User: The target is a nucleic acid-binding protein from Halobacteria, or possibly one domain of it: MSDAHREFLDAVEFSDPRYLCCPAGHGSLPPRSVCPVCGATDLTERPLSREGEIVTYTRTNVSMPAFAEDTPYVTAIADFGPVQLTGQIGGDDEGVTIGTTVTPDVARTETDGERVLVFRPV

The starting design is a 63-residue minibinder: RRRFEIAAIGYMEDGEPRYNATIYRKDGDDYTPVAYLDITAKSEKSFLEMAERQLDYFEQNYN

A model of the two together, with the target as the first chain:
């Protein structure tokens, strides 16, 4: 886990996640040293929107014998304005669809206890 | 070179693009299905983005 990724998850846990914004208003997350749209290096932190909107999701069923205990899970791409993020849906995922409003949160994986970005439907 | 590949069939349901996809583990010319995905995306481009993220996830988390 990179330092930037760890810092982002810390910020999510403290309800203050941020992204980098260039002078032209382009956002980048994960953080980058240059704007991926226009190449500006003069980047400033901005607060991430408190809510995002799902634009793509998948329900995934793993069937490999070595991992037969895996249950279905939902992964989503959520739009937070200047940036999009990927995370798994945490909690009740039955009502998830395109346009569902979500908030970012941090959960721990069951396999190794690592922190991961999740989305909670509102 | 990835060890996993994805194949999908797209269709429309309730006005939204849907994709039934299977991820396969590739061993030479042998393909073993390892996951089934029901993907809902706004467009084919968004589907391809999700497919890439799922393949990356499998490369990082499974053998």
């Amino acid at each position: 886990m990179s330092d930037a990724h760890r810092e982002f998850l810390d910020a999510v846990e403290f309800s203050d996640p941020r992204y980098l914004c260039c002078p032209a208003g382009h956002g980048s997350l994960p953080p980058r040293s240059v704007c991926p749209v226009c190449g500006a290096t003069d980047l400033t932190e901005r607060p991430l929107s408190r809510e995002g909107e799902i634009v793509t999701y998948t329900r995934t069923n793993v069937s490999m014998p070595a991992f037969a205990e895996d249950t279905p899970y939902v992964t989503a791409i959520a739009d937070f304005g200047p940036v999009q993020l990927t995370g798994q849906i945490g909690g009740d995922d039955e009502g998830v669809t395109i346009g569902t409003t979500v908030t970012p949160d941090v959960a721990r994986t069951e396999t190794d206890g690592e922190r991961v970005l999740v989305f909670r439907p509102v | 070179r990835r060890r996993f590949e994805i194949a999908a069939i797209g269709y429309m349901e309730d006005g939204e693009p849907r994709y039934n996809a299977t991820i396969y583990r590739k061993d030479g010319d042998d393909y073993t299905p390892v996951a089934y995905l029901d993907i809902t995306a706004k467009s084919e481009k968004s589907f391809l983005e999700m497919a890439e993220r799922q393949l990356d996830y499998f490369e990082q988390n499974y053998n």

Where do they meet?

Model: The binder's third strand pairs with a target strand, with backbone hydrogen bonds joining binder Val34, Tyr36, Asp38 and Thr40 to target Ser63, Asn61, Arg59 and Tyr57, respectively. From the binder's helix, Met50 rests on target Thr56, Tyr57, Thr58, Ala76 and Ile77. All structures and binding effects here are computed, not measured.

User: The first mutant combines T40D and F58L. Binder Thr40 touches target Tyr57 and Ile98, while binder Phe58 grazes target Val62, Met64 and Tyr73. What happens?

Model: Predicted binding is greatly reduced, and no reliable complex emerges. A charge beside hydrophobic target Ile98 may be costly, but either mutation could be responsible.

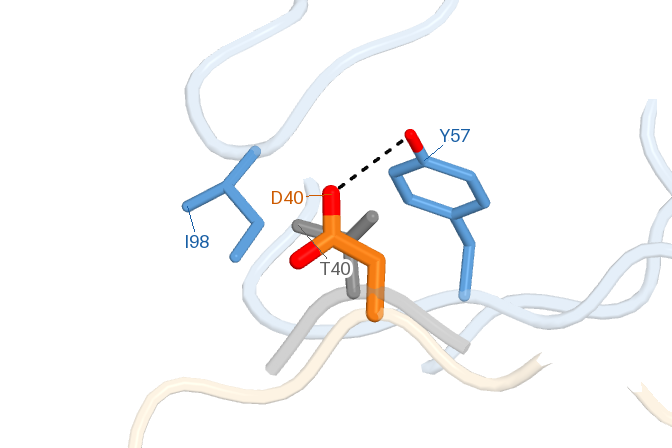
T40D near target Tyr57 and Ile98, with the old side chain gray, the new one orange and target residues blue. Only one of the repeated predictions is pictured each time, with dashes for its possible hydrogen bonds; a bond that most other predictions lack is treated as absent in the text.

User: What about A35M, where binder Ala35 lies against target Val62?

Model: The predicted effect is negative. The binder's placement becomes uncertain, perhaps because methionine needs more room than this spot offers.

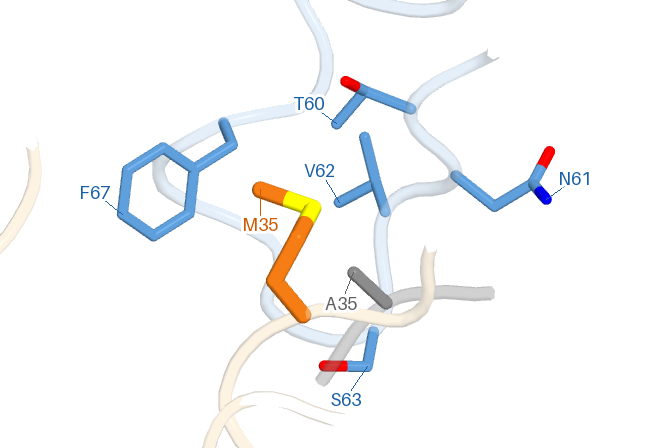
A35M beside target Thr60 through Ser63 and Phe67.

User: Binder Asp38 pairs with target Arg59, and binder loop residue Lys42 touches target Ile98. How do D38N and K42R fare together?

Model: Predicted binding is improved, making this the best design so far. Both contacts persist, and Asn38 adds a backbone hydrogen bond to target Thr58. This mutant alone cannot separate the two contributions.

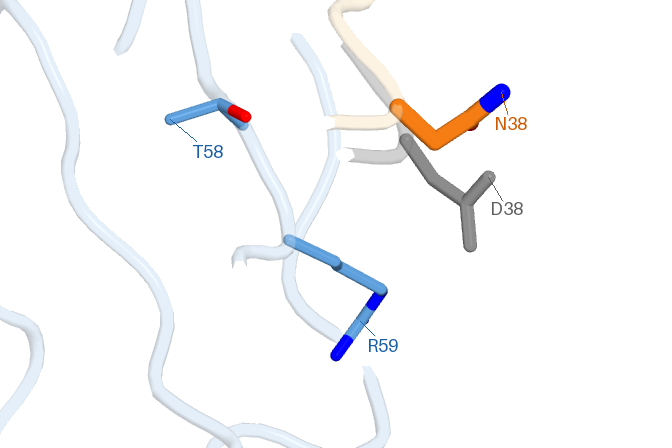
D38N with target Thr58 and Arg59.

User: Building on that, what does I39M do? Binder Ile39 sits in the pairing strand against target Thr58.

Model: It reduces predicted binding. Met39 still meets Thr58, while binder Gln54 gains a hydrogen bond to target Thr60 and leaves target Thr75. Isoleucine, branched close to the backbone, may support the strand better.

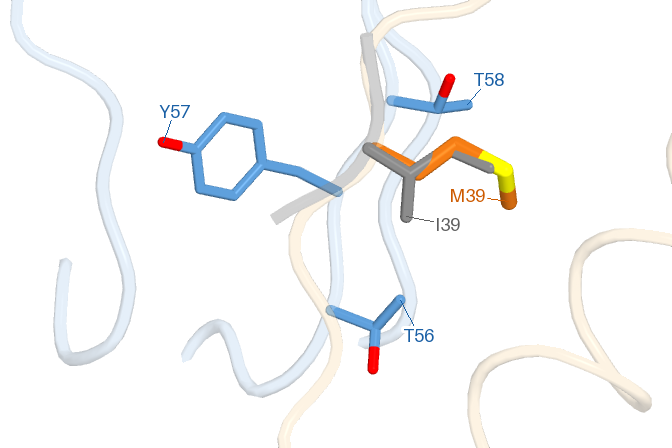
I39M with target Thr56, Tyr57 and Thr58.

User: And I39N at that same contact, together with A41L? Binder Ala41 only brushes target Thr56 and Ile98.

Model: The predicted effect is strongly negative, with no dependable binding arrangement. Asparagine may sacrifice hydrophobic packing, or leucine may crowd the strand's end.

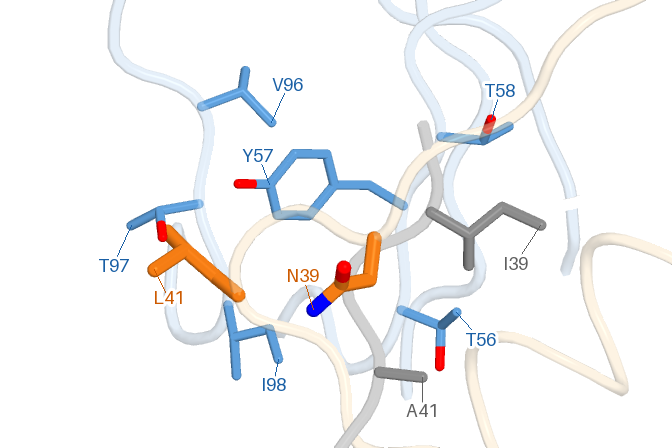
I39N and A41L laid onto the earlier design's pose, near target Thr56 through Thr58 and Val96 through Ile98.

User: How does A35S affect things at binder Ala35, against target Val62?

Model: Predicted binding is reduced. Ser35 hydrogen-bonds to target Ser63, but binder Pro33 and Val34 lose their backbone bonds to it, and Val34 pairs with target Met64 instead. Taken with the methionine result, this suggests a position suited to something both small and nonpolar.

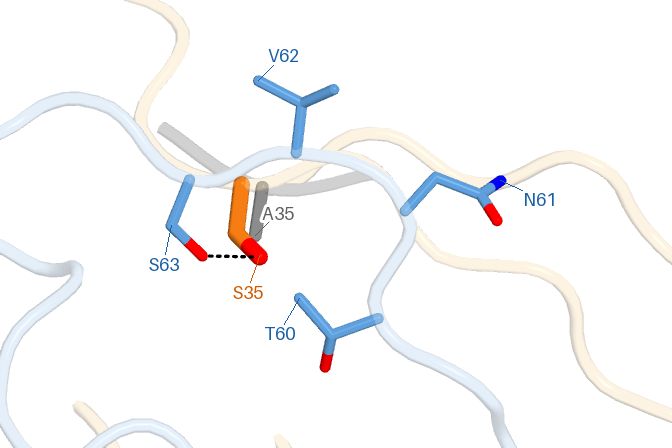
A35S alongside target Thr60 through Ser63.

User: Another mutant pairs I39L with E49A. Binder Ile39 contacts target Thr58, and Glu49, in the binder's helix, scarcely reaches target Ile77 and Gln84. What is predicted?

Model: The predicted effect is negative. Leu39 keeps the Thr58 contact, Ala49 only skims Ile77, and binder Gln54 changes partners as it does with Met39. Losing isoleucine's shape could again matter, though E49A may contribute.

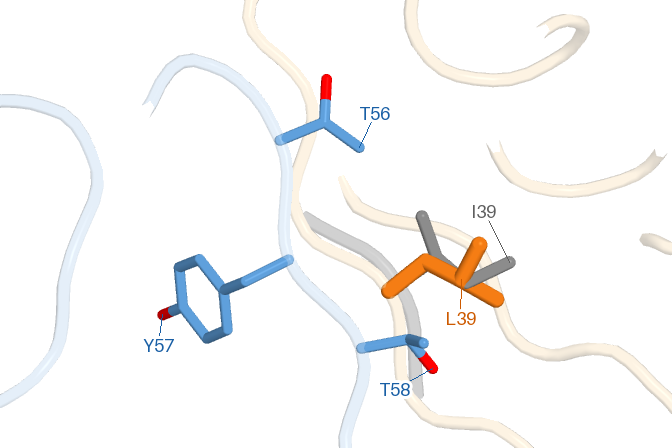
I39L facing target Thr56, Tyr57 and Thr58.

User: Binder Ser46, also in the helix, makes marginal contact with target Thr56. What comes of S46A?

Model: Predicted binding is improved, so Ala46 joins Asn38 and Arg42 in the best design so far. Its own contact stays marginal, but binder Tyr36 now touches target Ser63, and binder Thr40 gains a hydrogen bond to target Tyr57. Alanine favors helices, so the benefit may be indirect.

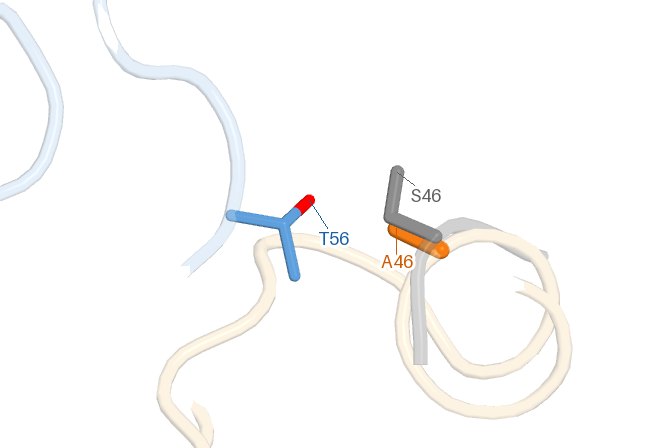
S46A near target Thr56.

User: What if N38D restores aspartate where binder Asn38 pairs with target Arg59?

Model: That reduces predicted binding, which isolates a preference for asparagine in this design. The backbone pairing survives, and the contacts do not explain the difference. An acidic residue opposite an arginine is not automatically helpful.

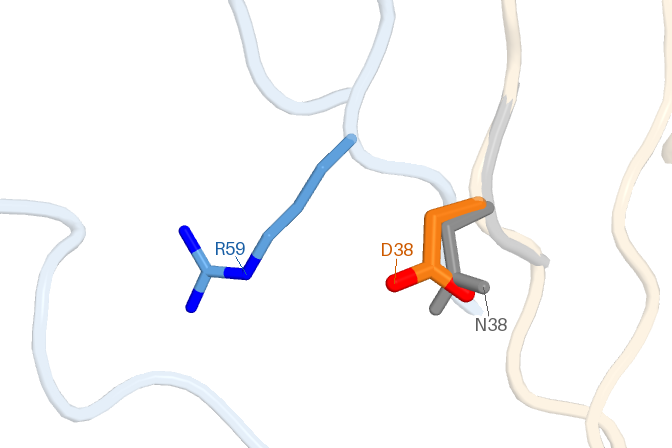
N38D opposite target Arg59.

User: Binder Arg42 leans on target Ile98. How does R42W do?

Model: Predicted binding is sharply reduced, and the binder cannot be placed with confidence. The rigid, bulky ring may fit this loop poorly, or the lost charge may matter.

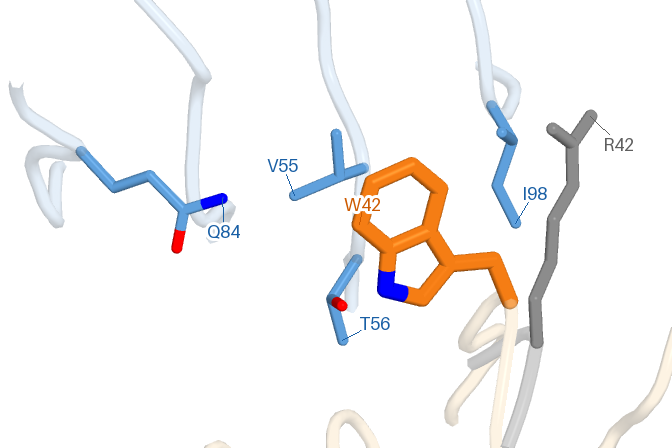
R42W among target Val55, Thr56, Gln84 and Ile98.

User: And R42M, at the same contact with target Ile98?

Model: Here too the predicted effect is strongly negative, although Met42 touches both Ile98 and target Val55. Since a flexible chain also fares badly, losing the positive, polar tip is a likelier shared cause than bulk.

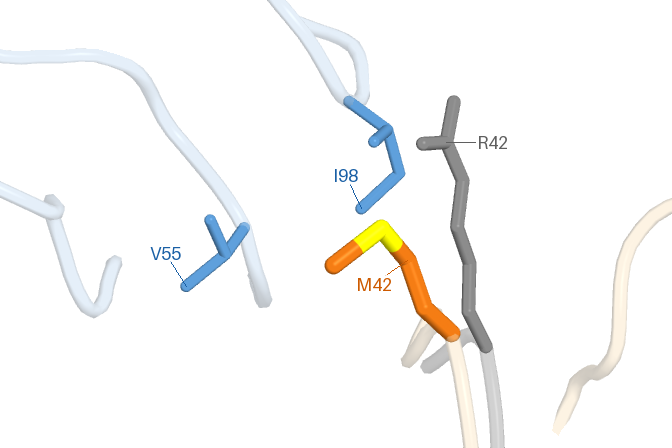
R42M with target Val55 and Ile98.

User: What about L37V with R53Y? Binder Leu37 meets target Thr60, while binder Arg53 lies against target Ile77 and Thr86, hydrogen-bonding to the latter.

Model: Together they greatly reduce predicted binding, leaving no trustworthy model of the complex. Valine may be too short, or tyrosine unable to reproduce arginine's bond, but neither is tested alone.

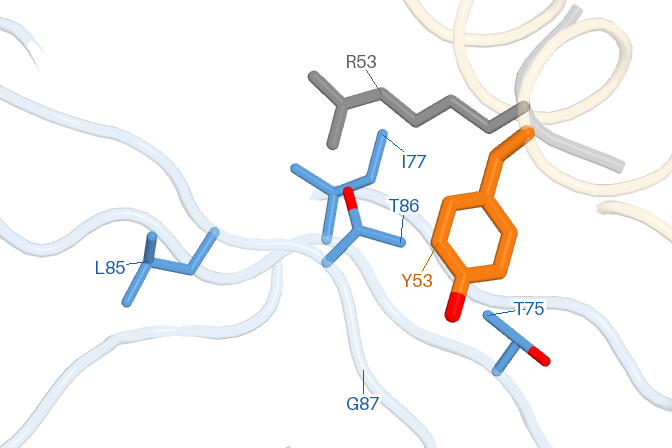
R53Y near target Thr75, Ile77 and Leu85 through Gly87.

User: Returning to binder Ile39 on target Thr58, what does I39Q give?

Model: A large reduction in predicted binding, with the docking left uncertain. Both mutants with an amide here fare worse than those with methionine or leucine, suggesting that hydrophobicity matters as well as shape.

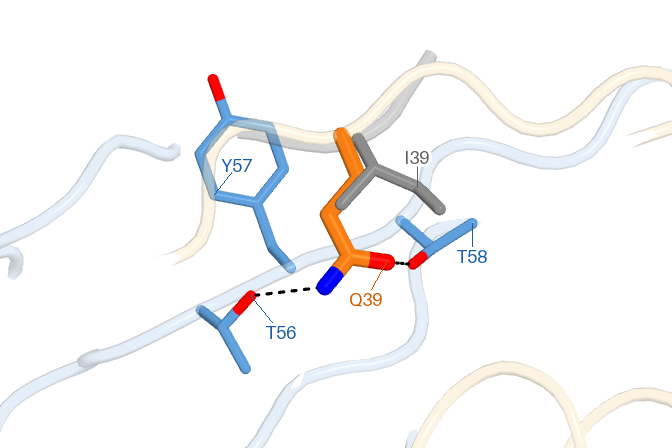
I39Q beside target Thr56, Tyr57 and Thr58.

User: Binder Val34 bonds to target Ser63 and touches Met64, and binder Asn38 pairs with target Arg59. How does V34T plus N38E turn out?

Model: The predicted effect is strongly negative. Those contacts all remain, though binder Tyr36 loses touch with target Ser63. A hydroxyl beside Met64 may be unfavorable, as may an acid at position 38, echoing N38D, but the contacts hardly explain so large a drop.

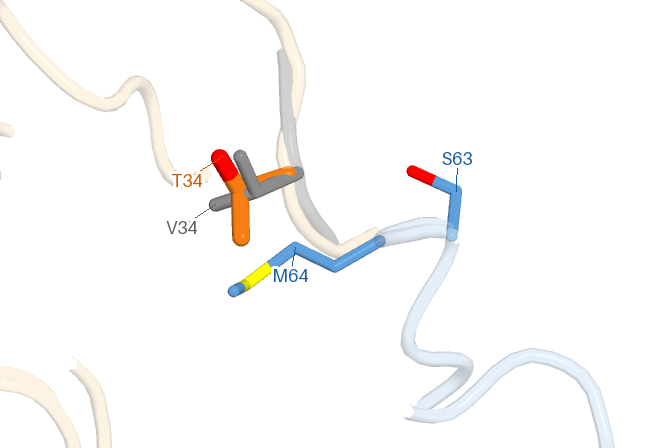
V34T with target Ser63 and Met64.

User: And V34I alone, at that valine beside target Ser63 and Met64?

Model: Predicted binding is essentially unchanged. Isoleucine makes the same contacts, so its extra carbon seems tolerated without benefit. The best design so far keeps Val34.

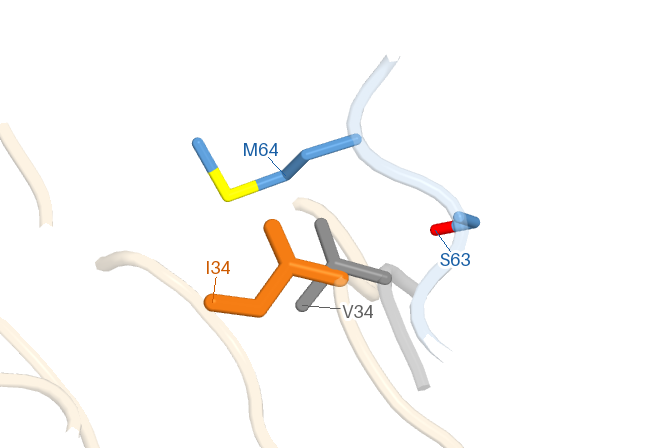
V34I next to target Ser63 and Met64.

User: Binder Glu49 now just grazes target Gln84. What does E49L do?

Model: It improves predicted binding and is kept. Leu49 settles against target Ile77, which binder Arg53 no longer touches. Binder Leu37 reaches target Thr58, and binder Thr40 trades a hydrogen bond to target Tyr57 for a backbone bond to Thr56. Leucine plausibly covers a hydrophobic surface that glutamate suits poorly and alanine hardly reaches.

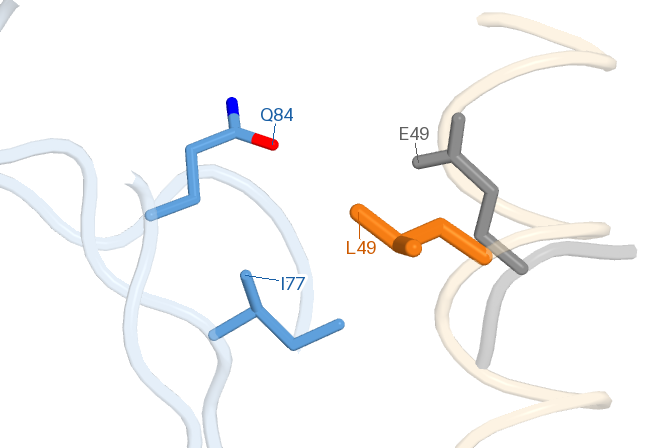
E49L with target Ile77 and Gln84.

User: Which design is best overall?

Model: The one carrying D38N, K42R, S46A and E49L: RRRFEIAAIGYMEDGEPRYNATIYRKDGDDYTPVAYLNITARSEKAFLLMAERQLDYFEQNYN

Its predicted binding is greatly improved over the start, and its interface is modelled with confidence.

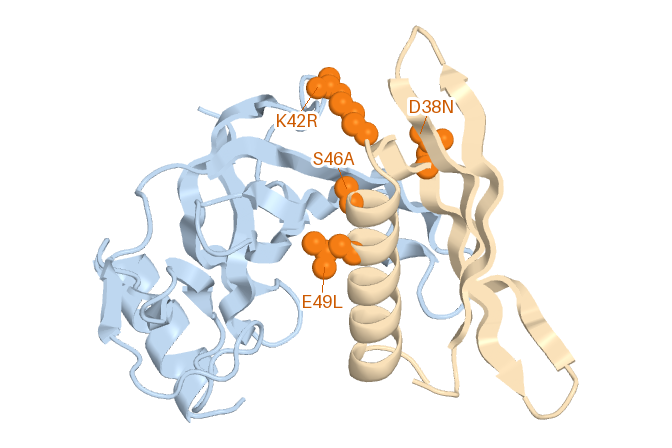
The whole final complex, with the target pale blue, the binder pale orange and side chains that differ from the start as orange spheres.

User: So what does this target want from a binder?

Model: The predictions favor a strand whose backbone pairs with target Tyr57 through Ser63, using binder positions 34, 36, 38 and 40. Along it, they favor valine or isoleucine at 34, alanine at 35, neutral asparagine at 38 and isoleucine at 39, followed by a long, positively charged residue at loop position 42. In the binder's helix, they favor alanine at 46 and leucine at 49, which joins Met50 on target Ile77.

Binder Leu37, Thr40, Ala41, Arg53 and Phe58 are sensible to keep, though each is changed only in a double mutant. The predictions argue against a larger or polar residue at 35, an acid at 38, an amide at 39 and a hydrophobic replacement at 42, even where it adds contact with the target.